# Reading a helical binder against a dehydrogenase

The target is a dehydrogenase, possibly one domain of the full protein.

Target sequence: MSDMDILAIASLSPNEREAKMGQLFQQLMPLSESEQVAALHNLIKEMAEKANDEQYKNLCLTNLKLAAALPDEELKRFLAVRMKASGELPKNLAERDLNLMQESLGEVDAQIRDKITRNMQ

Starting binder sequence: DPEKDRVFLMFRIFYYLHLFKSNKDVDKEEVKEAVKELIKEFFKLLKEDDDVDEDEVEEFKELLEELAEDAKDPDEMKEFLQILLDALKQ

Folding the sequences together gives this model.
Amino acid sequence: MSDMDILAIASLSPNEREAKMGQLFQQLMPLSESEQVAALHNLIKEMAEKANDEQYKNLCLTNLKLAAALPDEELKRFLAVRMKASGELPKNLAERDLNLMQESLGEVDAQIRDKITRNMQ
Amino acid sequence: DPEKDRVFLMFRIFYYLHLFKSNKDVDKEEVKEAVKELIKEFFKLLKEDDDVDEDEVEEFKELLEELAEDAKDPDEMKEFLQILLDALKQ
């Protein structure tokens, strides 16, 4: 966690960003739910406080793509954890996350959007 | 694009319900009112748009019920269920 700079990752080329965020996903998945929430809370807080909109959207688009590659059961768990982590932010930061995630959801391929939508439970 | 509009509303409802459940600093009355307005808008789109799949409506009702069951306060759960029932009634 402390060895990854989320803003630096946002500035990578799309392929490099996907690879780095994929590594973060692999590190995150075996953790407990509470550990996942804590890790995501810290990352989202840093994004919401420091990233510009372009950086934020790049991270969100890559996040959605990688999440959509998960099996349905794992995706449902990730979405719940992701939303809990965001919901624990101060209101203005959580609303920024909501708006930029919504924008990103509209920009991904329809297959990714459908996969995410049917697993929002 | 009406499909995207429904998805955006579903996502915002999903997000605000999680915010309601998880964020101790949020004004819960403000969130309840926002969720109520989003639910009204969603069903308005369902009525005005083309052939809406009944399976989509049922999935949305299941989402709302699941989130209401996870609420920490039973009285708030009853209020959310009443909002849902009123919205489905039109």

Every structure and every effect on binding described here is computed, not measured.

## Along helix 1 and into helix 2

What happens when a small apolar residue near the start of the binder's helix 1 loses its side chain, as in p.Val7Gly? The substitution is predicted to weaken binding, so the starting design remains the current lead. There, the binder's Val7 rests against the target's Arg113. The mutant is not placed with confidence, so its own contacts cannot be read. Glycine has no side chain to offer Arg113, which is a likely reason for the loss.

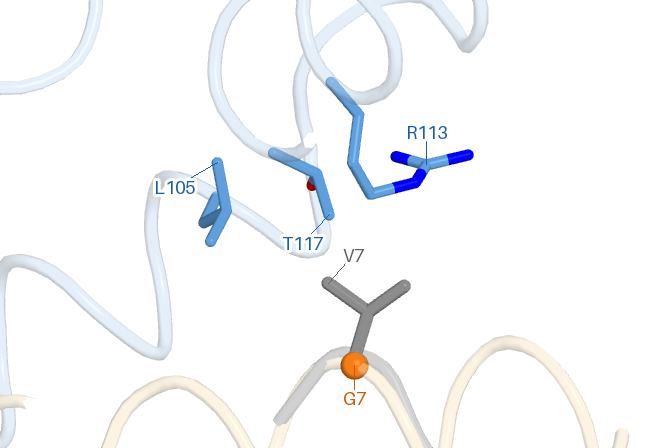
Close-up of p.Val7Gly laid onto the earlier design's pose, with the old side chain in gray, the new one in orange and the target's Leu105, Arg113 and Thr117 in blue. Throughout, dashed lines are the polar contacts of just the one model drawn; the description keeps to bonds found in a majority of the models.

How does the middle and later part of helix 1 respond to p.Phe11Leu/p.His18Ala/p.Leu19Tyr? Predicted binding is weaker, and the mutant is set aside. In the current lead, the binder's Phe11 sits among the target's Met83, Leu98, Met101, Gln102, Leu105 and Met120, while His18 touches Met83 and Leu19 touches Gly87. The model gives no reliable placement for the mutant. Two of the three changes shrink a side chain, which may cost contact, but the set does not show which one matters.

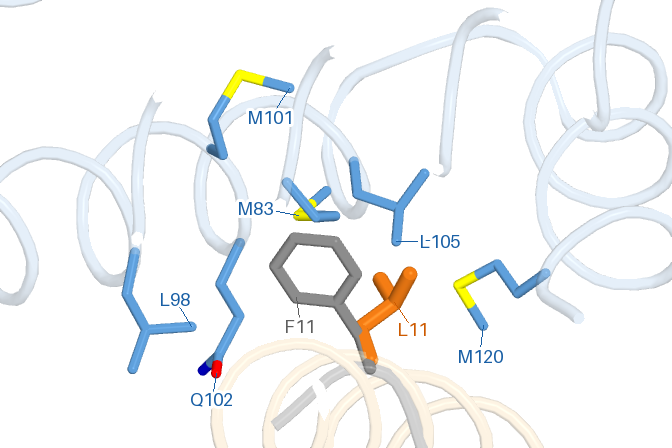
Close-up of p.Phe11Leu laid onto the earlier design's pose, with the target's Met83, Leu98, Met101, Gln102, Leu105 and Met120 drawn.

Can the polar and charged rim be rewritten with p.Glu3Ile/p.Lys4His/p.Ser22Arg/p.Glu30Asp? This combination is predicted to be damaging, and the current lead stays. In that lead, the binder's Glu3 lies near the target's Asp114, a like charge. Lys4 hydrogen-bonds to the backbone of Gly106 despite having Arg113 nearby, Ser22 only grazes the target, and Glu30 in helix 2 forms a salt bridge with Lys91. The mutant's pose is too uncertain to compare. Aspartate keeps the charge of Glu30 but is shorter, so it may reach Lys91 less well; the other three changes could matter as much.

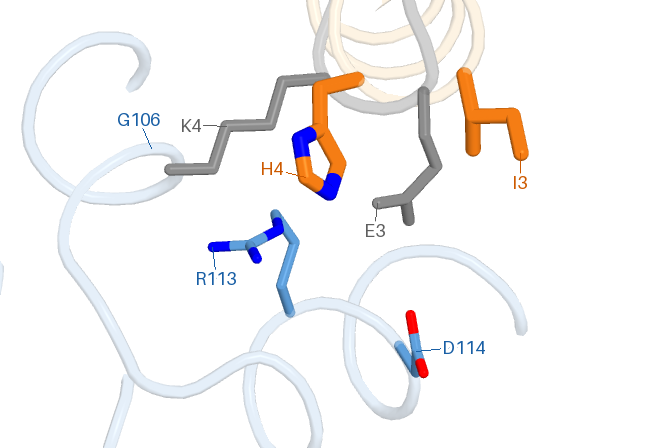
Close-up of p.Lys4His and p.Glu3Ile laid onto the earlier design's pose, with the target's Gly106, Arg113 and Asp114 drawn.

## The end of helix 1, its middle, and helix 4

What does p.Leu19Tyr/p.Lys89Leu do, one change near the end of helix 1 and the other in helix 4? It is predicted to strengthen binding, and the mutant becomes the current lead. The binder's Leu19 touches only the target's Gly87. Tyr19 keeps that contact, adds Ala94, and hydrogen-bonds to the backbone of Leu89 and Lys91. Position 89 of the binder has no steady target contact before or after. Tyrosine's larger, partly polar side chain probably helps, though the pair was not separated.

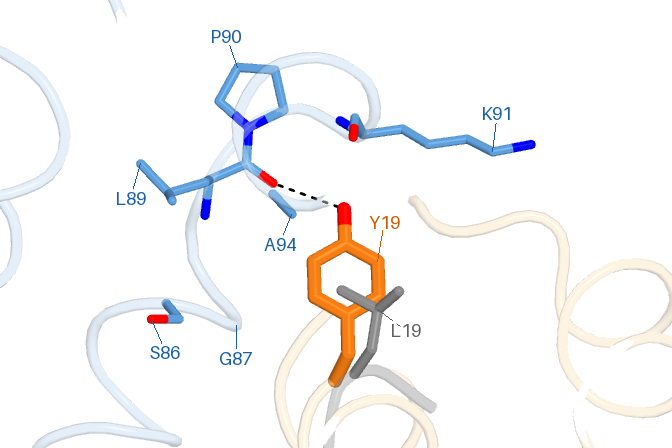
Close-up of p.Leu19Tyr, with the target's Ser86, Gly87, Leu89, Pro90, Lys91 and Ala94 drawn.

What if a long side chain in helix 1 is trimmed, by p.Met10Ala alone? Computed binding goes up, and this mutant is now the current lead. The binder's Met10 only brushes the target's Thr117 and Met120, and Ala10 still grazes Met120. Elsewhere, the binder's Arg12 loses its hydrogen bond to Gln102. The contacts do not explain the gain. They show only that a large side chain is not needed here.

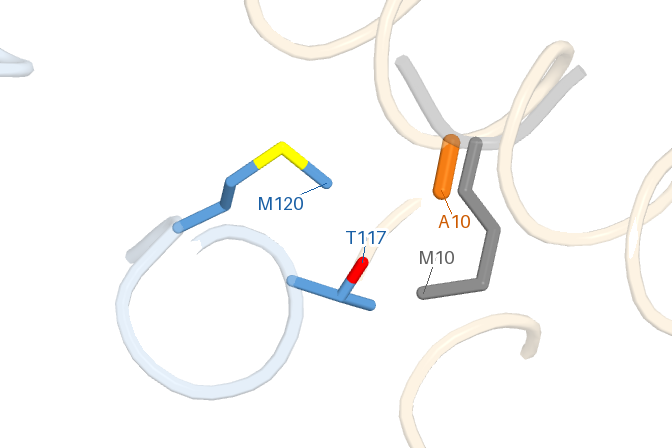
Close-up of p.Met10Ala, with the target's Thr117 and Met120 drawn.

Does helix 1 accept a charge at one position and a smaller residue at another, in p.Phe8Lys/p.His18Ala? Predicted binding is weaker, so the current lead is kept. The binder's Phe8 lies against the target's Gln102 and Gly106; Lys8 keeps Gln102 and gains a hydrogen bond to it through its own backbone, but leaves Gly106. His18 touches Ala80 and Met83, and Ala18 retains only Met83. Nearby, Arg12 regains a hydrogen bond to Gln102 but no longer packs there, and Tyr15 loses Asp97. Swapping an aromatic ring for a charged chain may reduce apolar contact, but either change could be responsible.

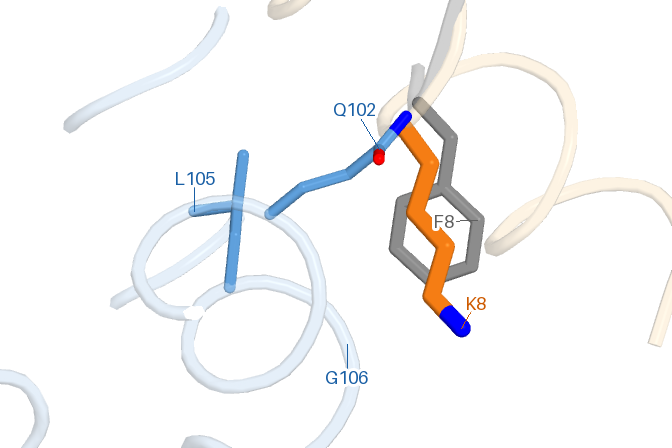
Close-up of p.Phe8Lys, with the target's Gln102, Leu105 and Gly106 drawn.

## Around Tyr15

Would larger aromatic residues serve in p.Val7Ala/p.Tyr15Trp/p.His18Phe/p.Glu30Met? The set is predicted to weaken binding by a large margin and is not carried forward. In the current lead, the binder's Val7 touches the target's Leu105 and Arg113, His18 touches Ala80 and Met83, and Glu30 lies on Lys91. Tyr15 packs on Met83, Ser86, Asp97 and Leu98, with hydrogen bonds to Ser86, Asp97 and the backbone of Ala94. The mutant has no dependable pose. Methionine cannot replace the negative charge facing Lys91, one plausible cost among four changes.

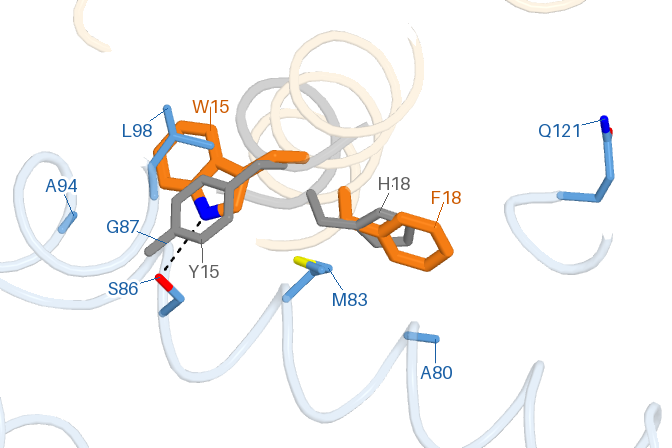
Close-up of p.Tyr15Trp and p.His18Phe, with the target's Ala80, Met83, Ser86, Gly87, Ala94, Leu98 and Gln121 drawn.

Can histidine stand in at two places, as p.Tyr15His/p.Asn23His? This mutant is predicted to be damaging, and the current lead holds. His15 on the binder still touches the target's Met83 and Leu98, but every hydrogen bond made by Tyr15 is gone, as are its contacts with Ser86 and Asp97. In the loop after helix 1, His23 keeps Asn23's hydrogen bond to the backbone of Gly87 and adds contact with Glu88. The losses at position 15 are the likelier cause, though the two changes were tried together.

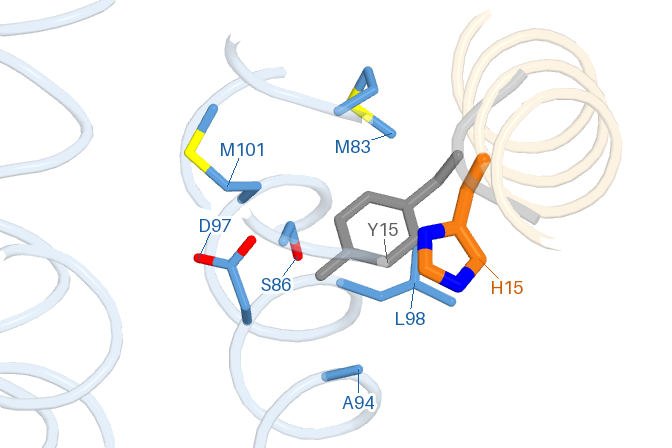
Close-up of p.Tyr15His, with the target's Met83, Ser86, Ala94, Asp97, Leu98 and Met101 drawn.

What do branched apolar residues do in p.Tyr15Val/p.Glu30Ile/p.Leu89Ile? Computed binding goes down sharply, and the current lead is unchanged. The binder's Val15 keeps the target's Met83 and Leu98 but makes none of tyrosine's hydrogen bonds. Ile30 has no steady contact where Glu30 met Lys91, and Ile89 merely skims the surface where Leu89 packed on Met120. The whole binder also shifts in its pose. Valine's lack of a polar group probably contributes, but the effect belongs to the set.

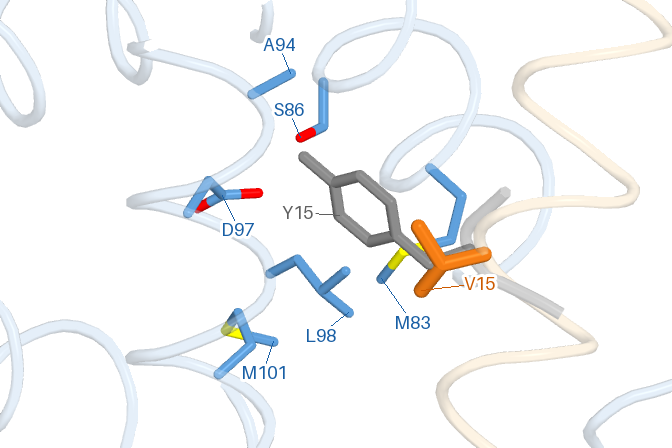
Close-up of p.Tyr15Val, with the target's Met83, Ser86, Ala94, Asp97, Leu98 and Met101 drawn.

How does helix 1 fare with three changes along its length, p.Val7Gly/p.Tyr15His/p.Ser22Ala? Predicted binding is far weaker, and the mutant is dropped. Gly7 of the binder only grazes the target's Leu105 and Thr117, while His15 touches Ala94 and Leu98 without any of Tyr15's hydrogen bonds. Ser22 contacts Lys84 and Gly87; Ala22 keeps Gly87 and trades Lys84 for Glu88. Leu89 gains Thr117, evidently too little to compensate. Lost side-chain bulk and polar contact together fit the result, without ranking the three changes.

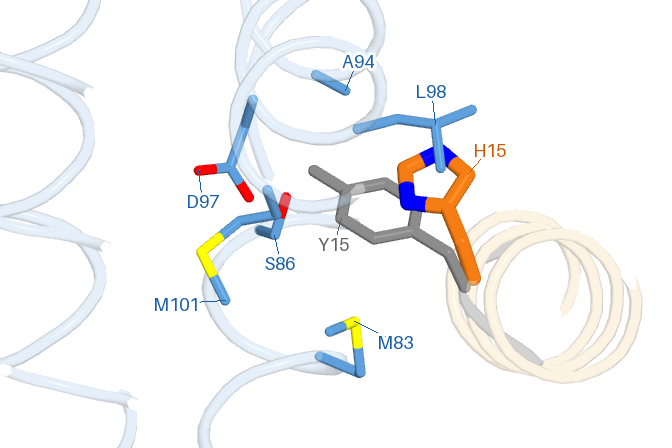
Close-up of p.Tyr15His, with the target's Met83, Ser86, Ala94, Asp97, Leu98 and Met101 drawn.

## The length of the helix 1 face

What is the net effect of p.Val7Gly/p.Phe8Lys/p.Asn23His? The combination is predicted to be tolerated, with binding about the same; the current lead is nevertheless retained. Gly7 of the binder loses firm contact with the target's Leu105 and Arg113. Lys8 still touches Gln102 and Gly106 and adds a backbone hydrogen bond to Gln102, while His23 keeps its bond to the Gly87 backbone and packs on that residue. Glu3 gains a salt bridge with Arg113, but Lys4 loses its bond to the Gly106 backbone and Tyr15 loses its bond to Asp97. Gains may roughly offset losses.

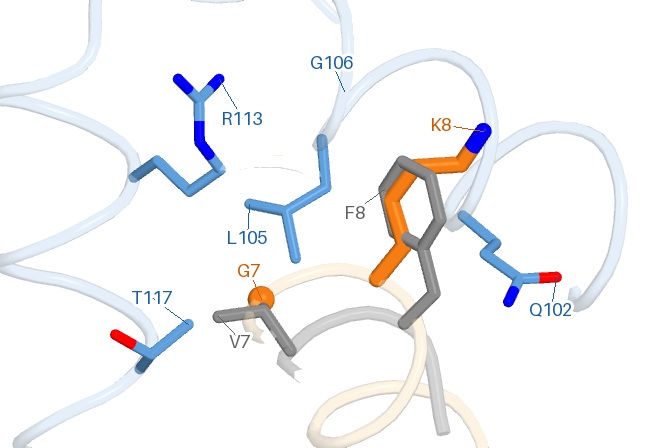
Close-up of p.Phe8Lys and p.Val7Gly, with the target's Gln102, Leu105, Gly106, Arg113 and Thr117 drawn.

And p.Phe11Leu by itself, in the middle of helix 1? It is predicted to weaken binding greatly, so the current lead remains. The binder's Phe11 contacts the target's Met83, Leu98, Met101, Gln102, Leu105 and Met120, and the mutant cannot be placed with confidence. Leucine is apolar but smaller and has no aromatic ring, so it may fill this region less well. Here the loss does belong to one substitution, at least with the neighbors present in this lead.

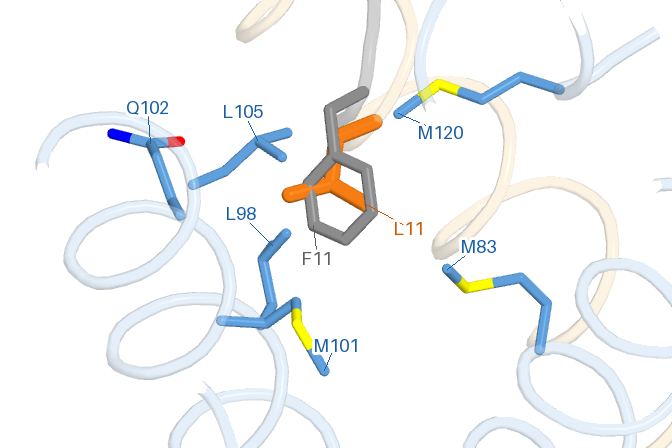
Close-up of p.Phe11Leu, with the target's Met83, Leu98, Met101, Gln102, Leu105 and Met120 drawn.

What follows from altering charge at three points, p.Val7Glu/p.Arg12Phe/p.Tyr19Lys? Computed binding falls steeply, and the mutant is not adopted. In the current lead, the binder's Val7 touches the target's Leu105 and Arg113, and Arg12 lies on Gln102. Tyr19 contacts Gly87 and Ala94 and hydrogen-bonds to the Leu89 backbone. No trustworthy pose shows what replaces these contacts. Lys19 would bring a positive charge to a region that includes the target's Lys91, a possible source of repulsion, but the three effects cannot be separated.

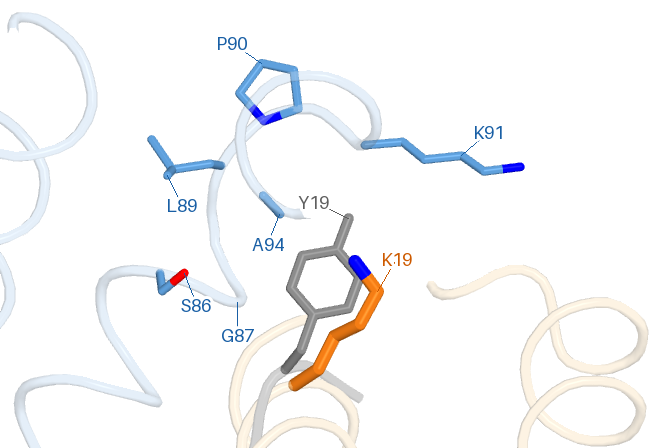
Close-up of p.Tyr19Lys, with the target's Ser86, Gly87, Leu89, Pro90, Lys91 and Ala94 drawn.

Does the same helix take p.Phe8Arg/p.Tyr16Phe/p.His18Trp? The mutant is predicted to be strongly damaging, and the current lead stands. The binder's Phe8 meets the target's Gln102 and Gly106, Tyr16 meets Leu98, and His18 meets Ala80 and Met83. The mutant's placement is too doubtful to interpret. Tryptophan is much larger than histidine and may not fit, but this remains a guess about one member of a group.

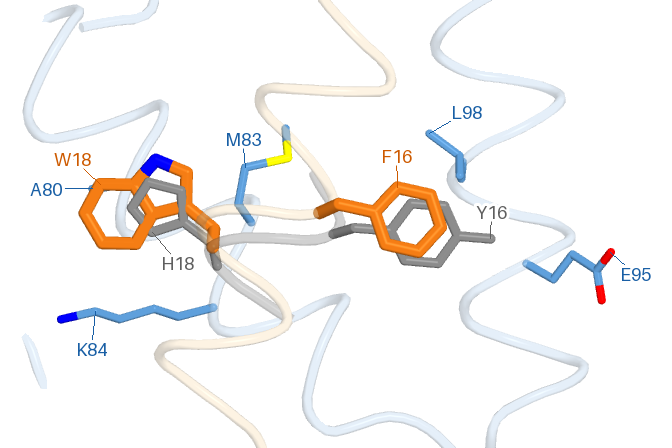
Close-up of p.His18Trp and p.Tyr16Phe, with the target's Ala80, Met83, Lys84, Glu95 and Leu98 drawn.

## The apolar middle and the loop beyond

What if two neighboring aromatics become aliphatic, with a further change in helix 4: p.Phe11Leu/p.Phe14Met/p.Asp86Ala? Predicted binding is stronger, and this mutant becomes the current lead. The binder's Leu11 keeps the target's Leu98, Met101, Gln102 and Met120, and Met14 keeps Met83 and Met120, though both make fewer contacts than phenylalanine did. His18 gains Lys84, Tyr19 gains Lys91 and Ser22 gains Glu88; Val7 loses Arg113, Arg12 loses Gln102 and Tyr15 loses its bond to Ser86. Position 86 of the binder touches nothing steadily. Leu11 may depend on its new companions, but the contacts do not settle why.

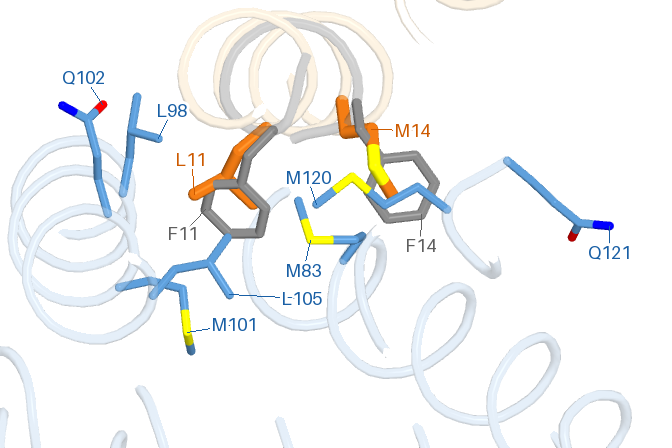
Close-up of p.Phe11Leu and p.Phe14Met, with the target's Met83, Leu98, Met101, Gln102, Leu105, Met120 and Gln121 drawn.

How do close relatives perform in p.Phe8Tyr/p.Met14Ile/p.Tyr19His? Predicted binding is much weaker, and the current lead is kept. Yet the binder's Tyr8 still touches the target's Gln102 and Gly106, and Ile14 still touches Met83 and Met120. His19 stays on Lys91 and even gains a hydrogen bond to the Gly87 backbone. These contacts do not explain the size of the drop.

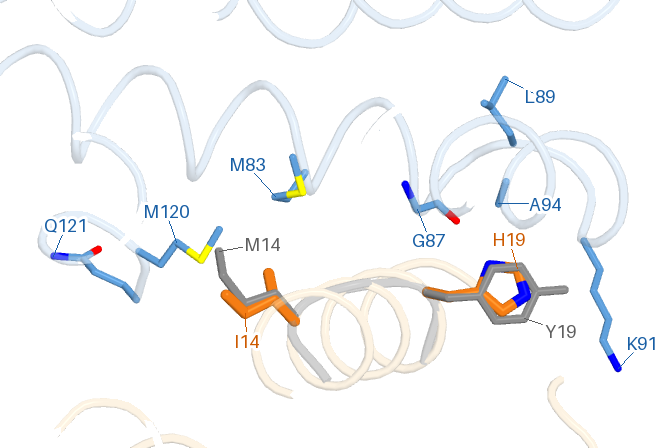
Close-up of p.Tyr19His and p.Met14Ile, with the target's Met83, Gly87, Leu89, Lys91, Ala94, Met120 and Gln121 drawn.

Can leucine alone replace the central tyrosine of helix 1, p.Tyr15Leu? It is predicted to be severely damaging, and the current lead does not change. The binder's Tyr15 packs on the target's Met83, Asp97 and Leu98 and hydrogen-bonds to Asp97. The mutant has no confident placement. Leucine is apolar but cannot make tyrosine's side-chain hydrogen bond, a probable reason for a loss that this time rests on a single substitution.

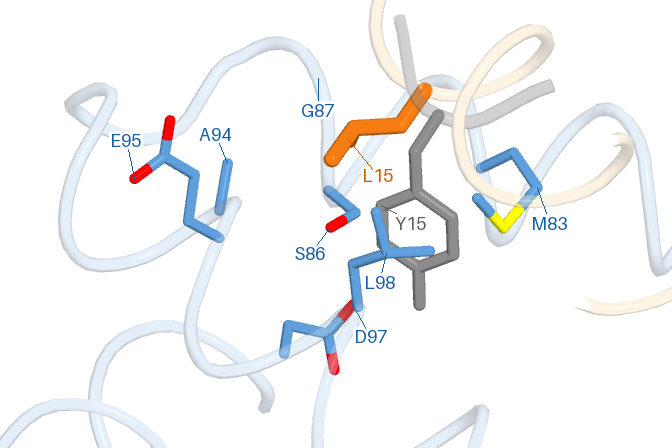
Close-up of p.Tyr15Leu, with the target's Met83, Ser86, Gly87, Ala94, Glu95, Asp97 and Leu98 drawn.

What does p.Arg12Lys/p.Asn23His/p.Asp53Ser/p.Lys78Leu do, spread over helix 1, two loops and helix 4? It is predicted to be advantageous, and the mutant becomes the current lead. The binder's Lys12 keeps both the positive charge and the contact with the target's Leu98. His23 retains the bond to the Gly87 backbone, adds one to the Leu89 backbone and packs on Glu88. Positions 53 and 78 have no steady contact. Lys4 also gains contact with Gly106, Phe8 a backbone hydrogen bond to Gln102, and Leu11 contact with Met83. The wider reach of His23 may help, but no single change can take the credit.

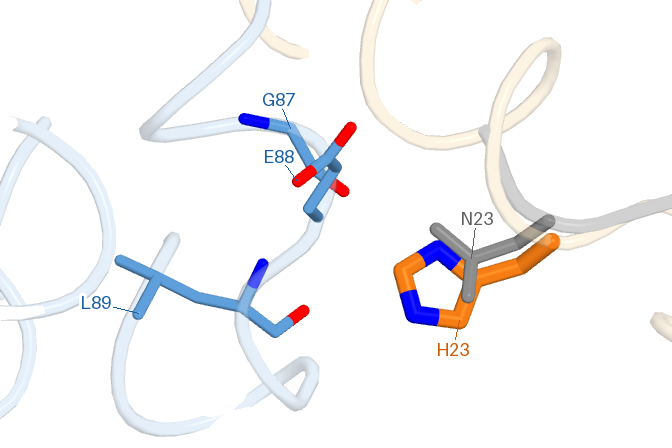
Close-up of p.Asn23His, with the target's Gly87, Glu88 and Leu89 drawn.

This last mutant is the best design overall, with predicted binding far stronger than that of the starting design.

Final binder sequence: DPEKDRVFLALKIMYYLHYFKSHKDVDKEEVKEAVKELIKEFFKLLKEDDDVSEDEVEEFKELLEELAEDAKDPDEMLEFLQILLAALLQ

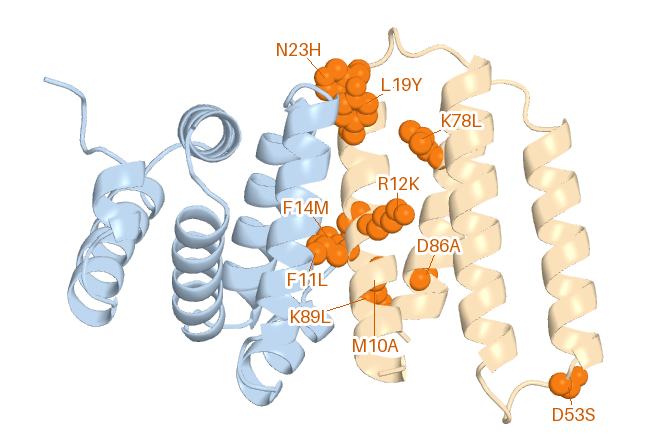
The whole final complex, with the target in pale blue, the binder in pale orange, and side chains that differ from the start shown as orange spheres.

## What this target wants from a binder

The predictions favor a binder whose helix 1 carries most of the interface. Its center should offer apolar side chains to the target's Met83, Leu98, Met101 and Met120. Leucine at 11 and methionine at 14 serve in the final design, but leucine at 11 is predicted to be harmful when introduced alone beside Phe14. Such positions are best judged together.

Tyrosine at 15 has the steadiest support: it combines an aromatic face with a hydrogen bond to Asp97. Leucine alone is predicted to be very damaging there, and every set with tryptophan, histidine or valine also loses.

Near the start of the helix, the predictions favor valine at 7, where glycine alone weakens binding, and phenylalanine at 8, though its replacements were tested only in groups. Lysine at 4 can bond to the Gly106 backbone. Position 10 needs no bulk, since alanine alone is favored over methionine.

Toward the far end, tyrosine at 19 and histidine at 23 suit the stretch around Gly87, Glu88 and Leu89, while glutamate at 30 can pair with Lys91. This support is softer, because these residues changed only alongside others. Histidine at 23 also appears in sets that do not improve.

The choices to avoid are the loss of Tyr15, an emptied position 7, and an isolated cut at Phe11 in its original surroundings. Preserved contacts alone are no guarantee: some mutants keep most of theirs and are still predicted to bind far less well.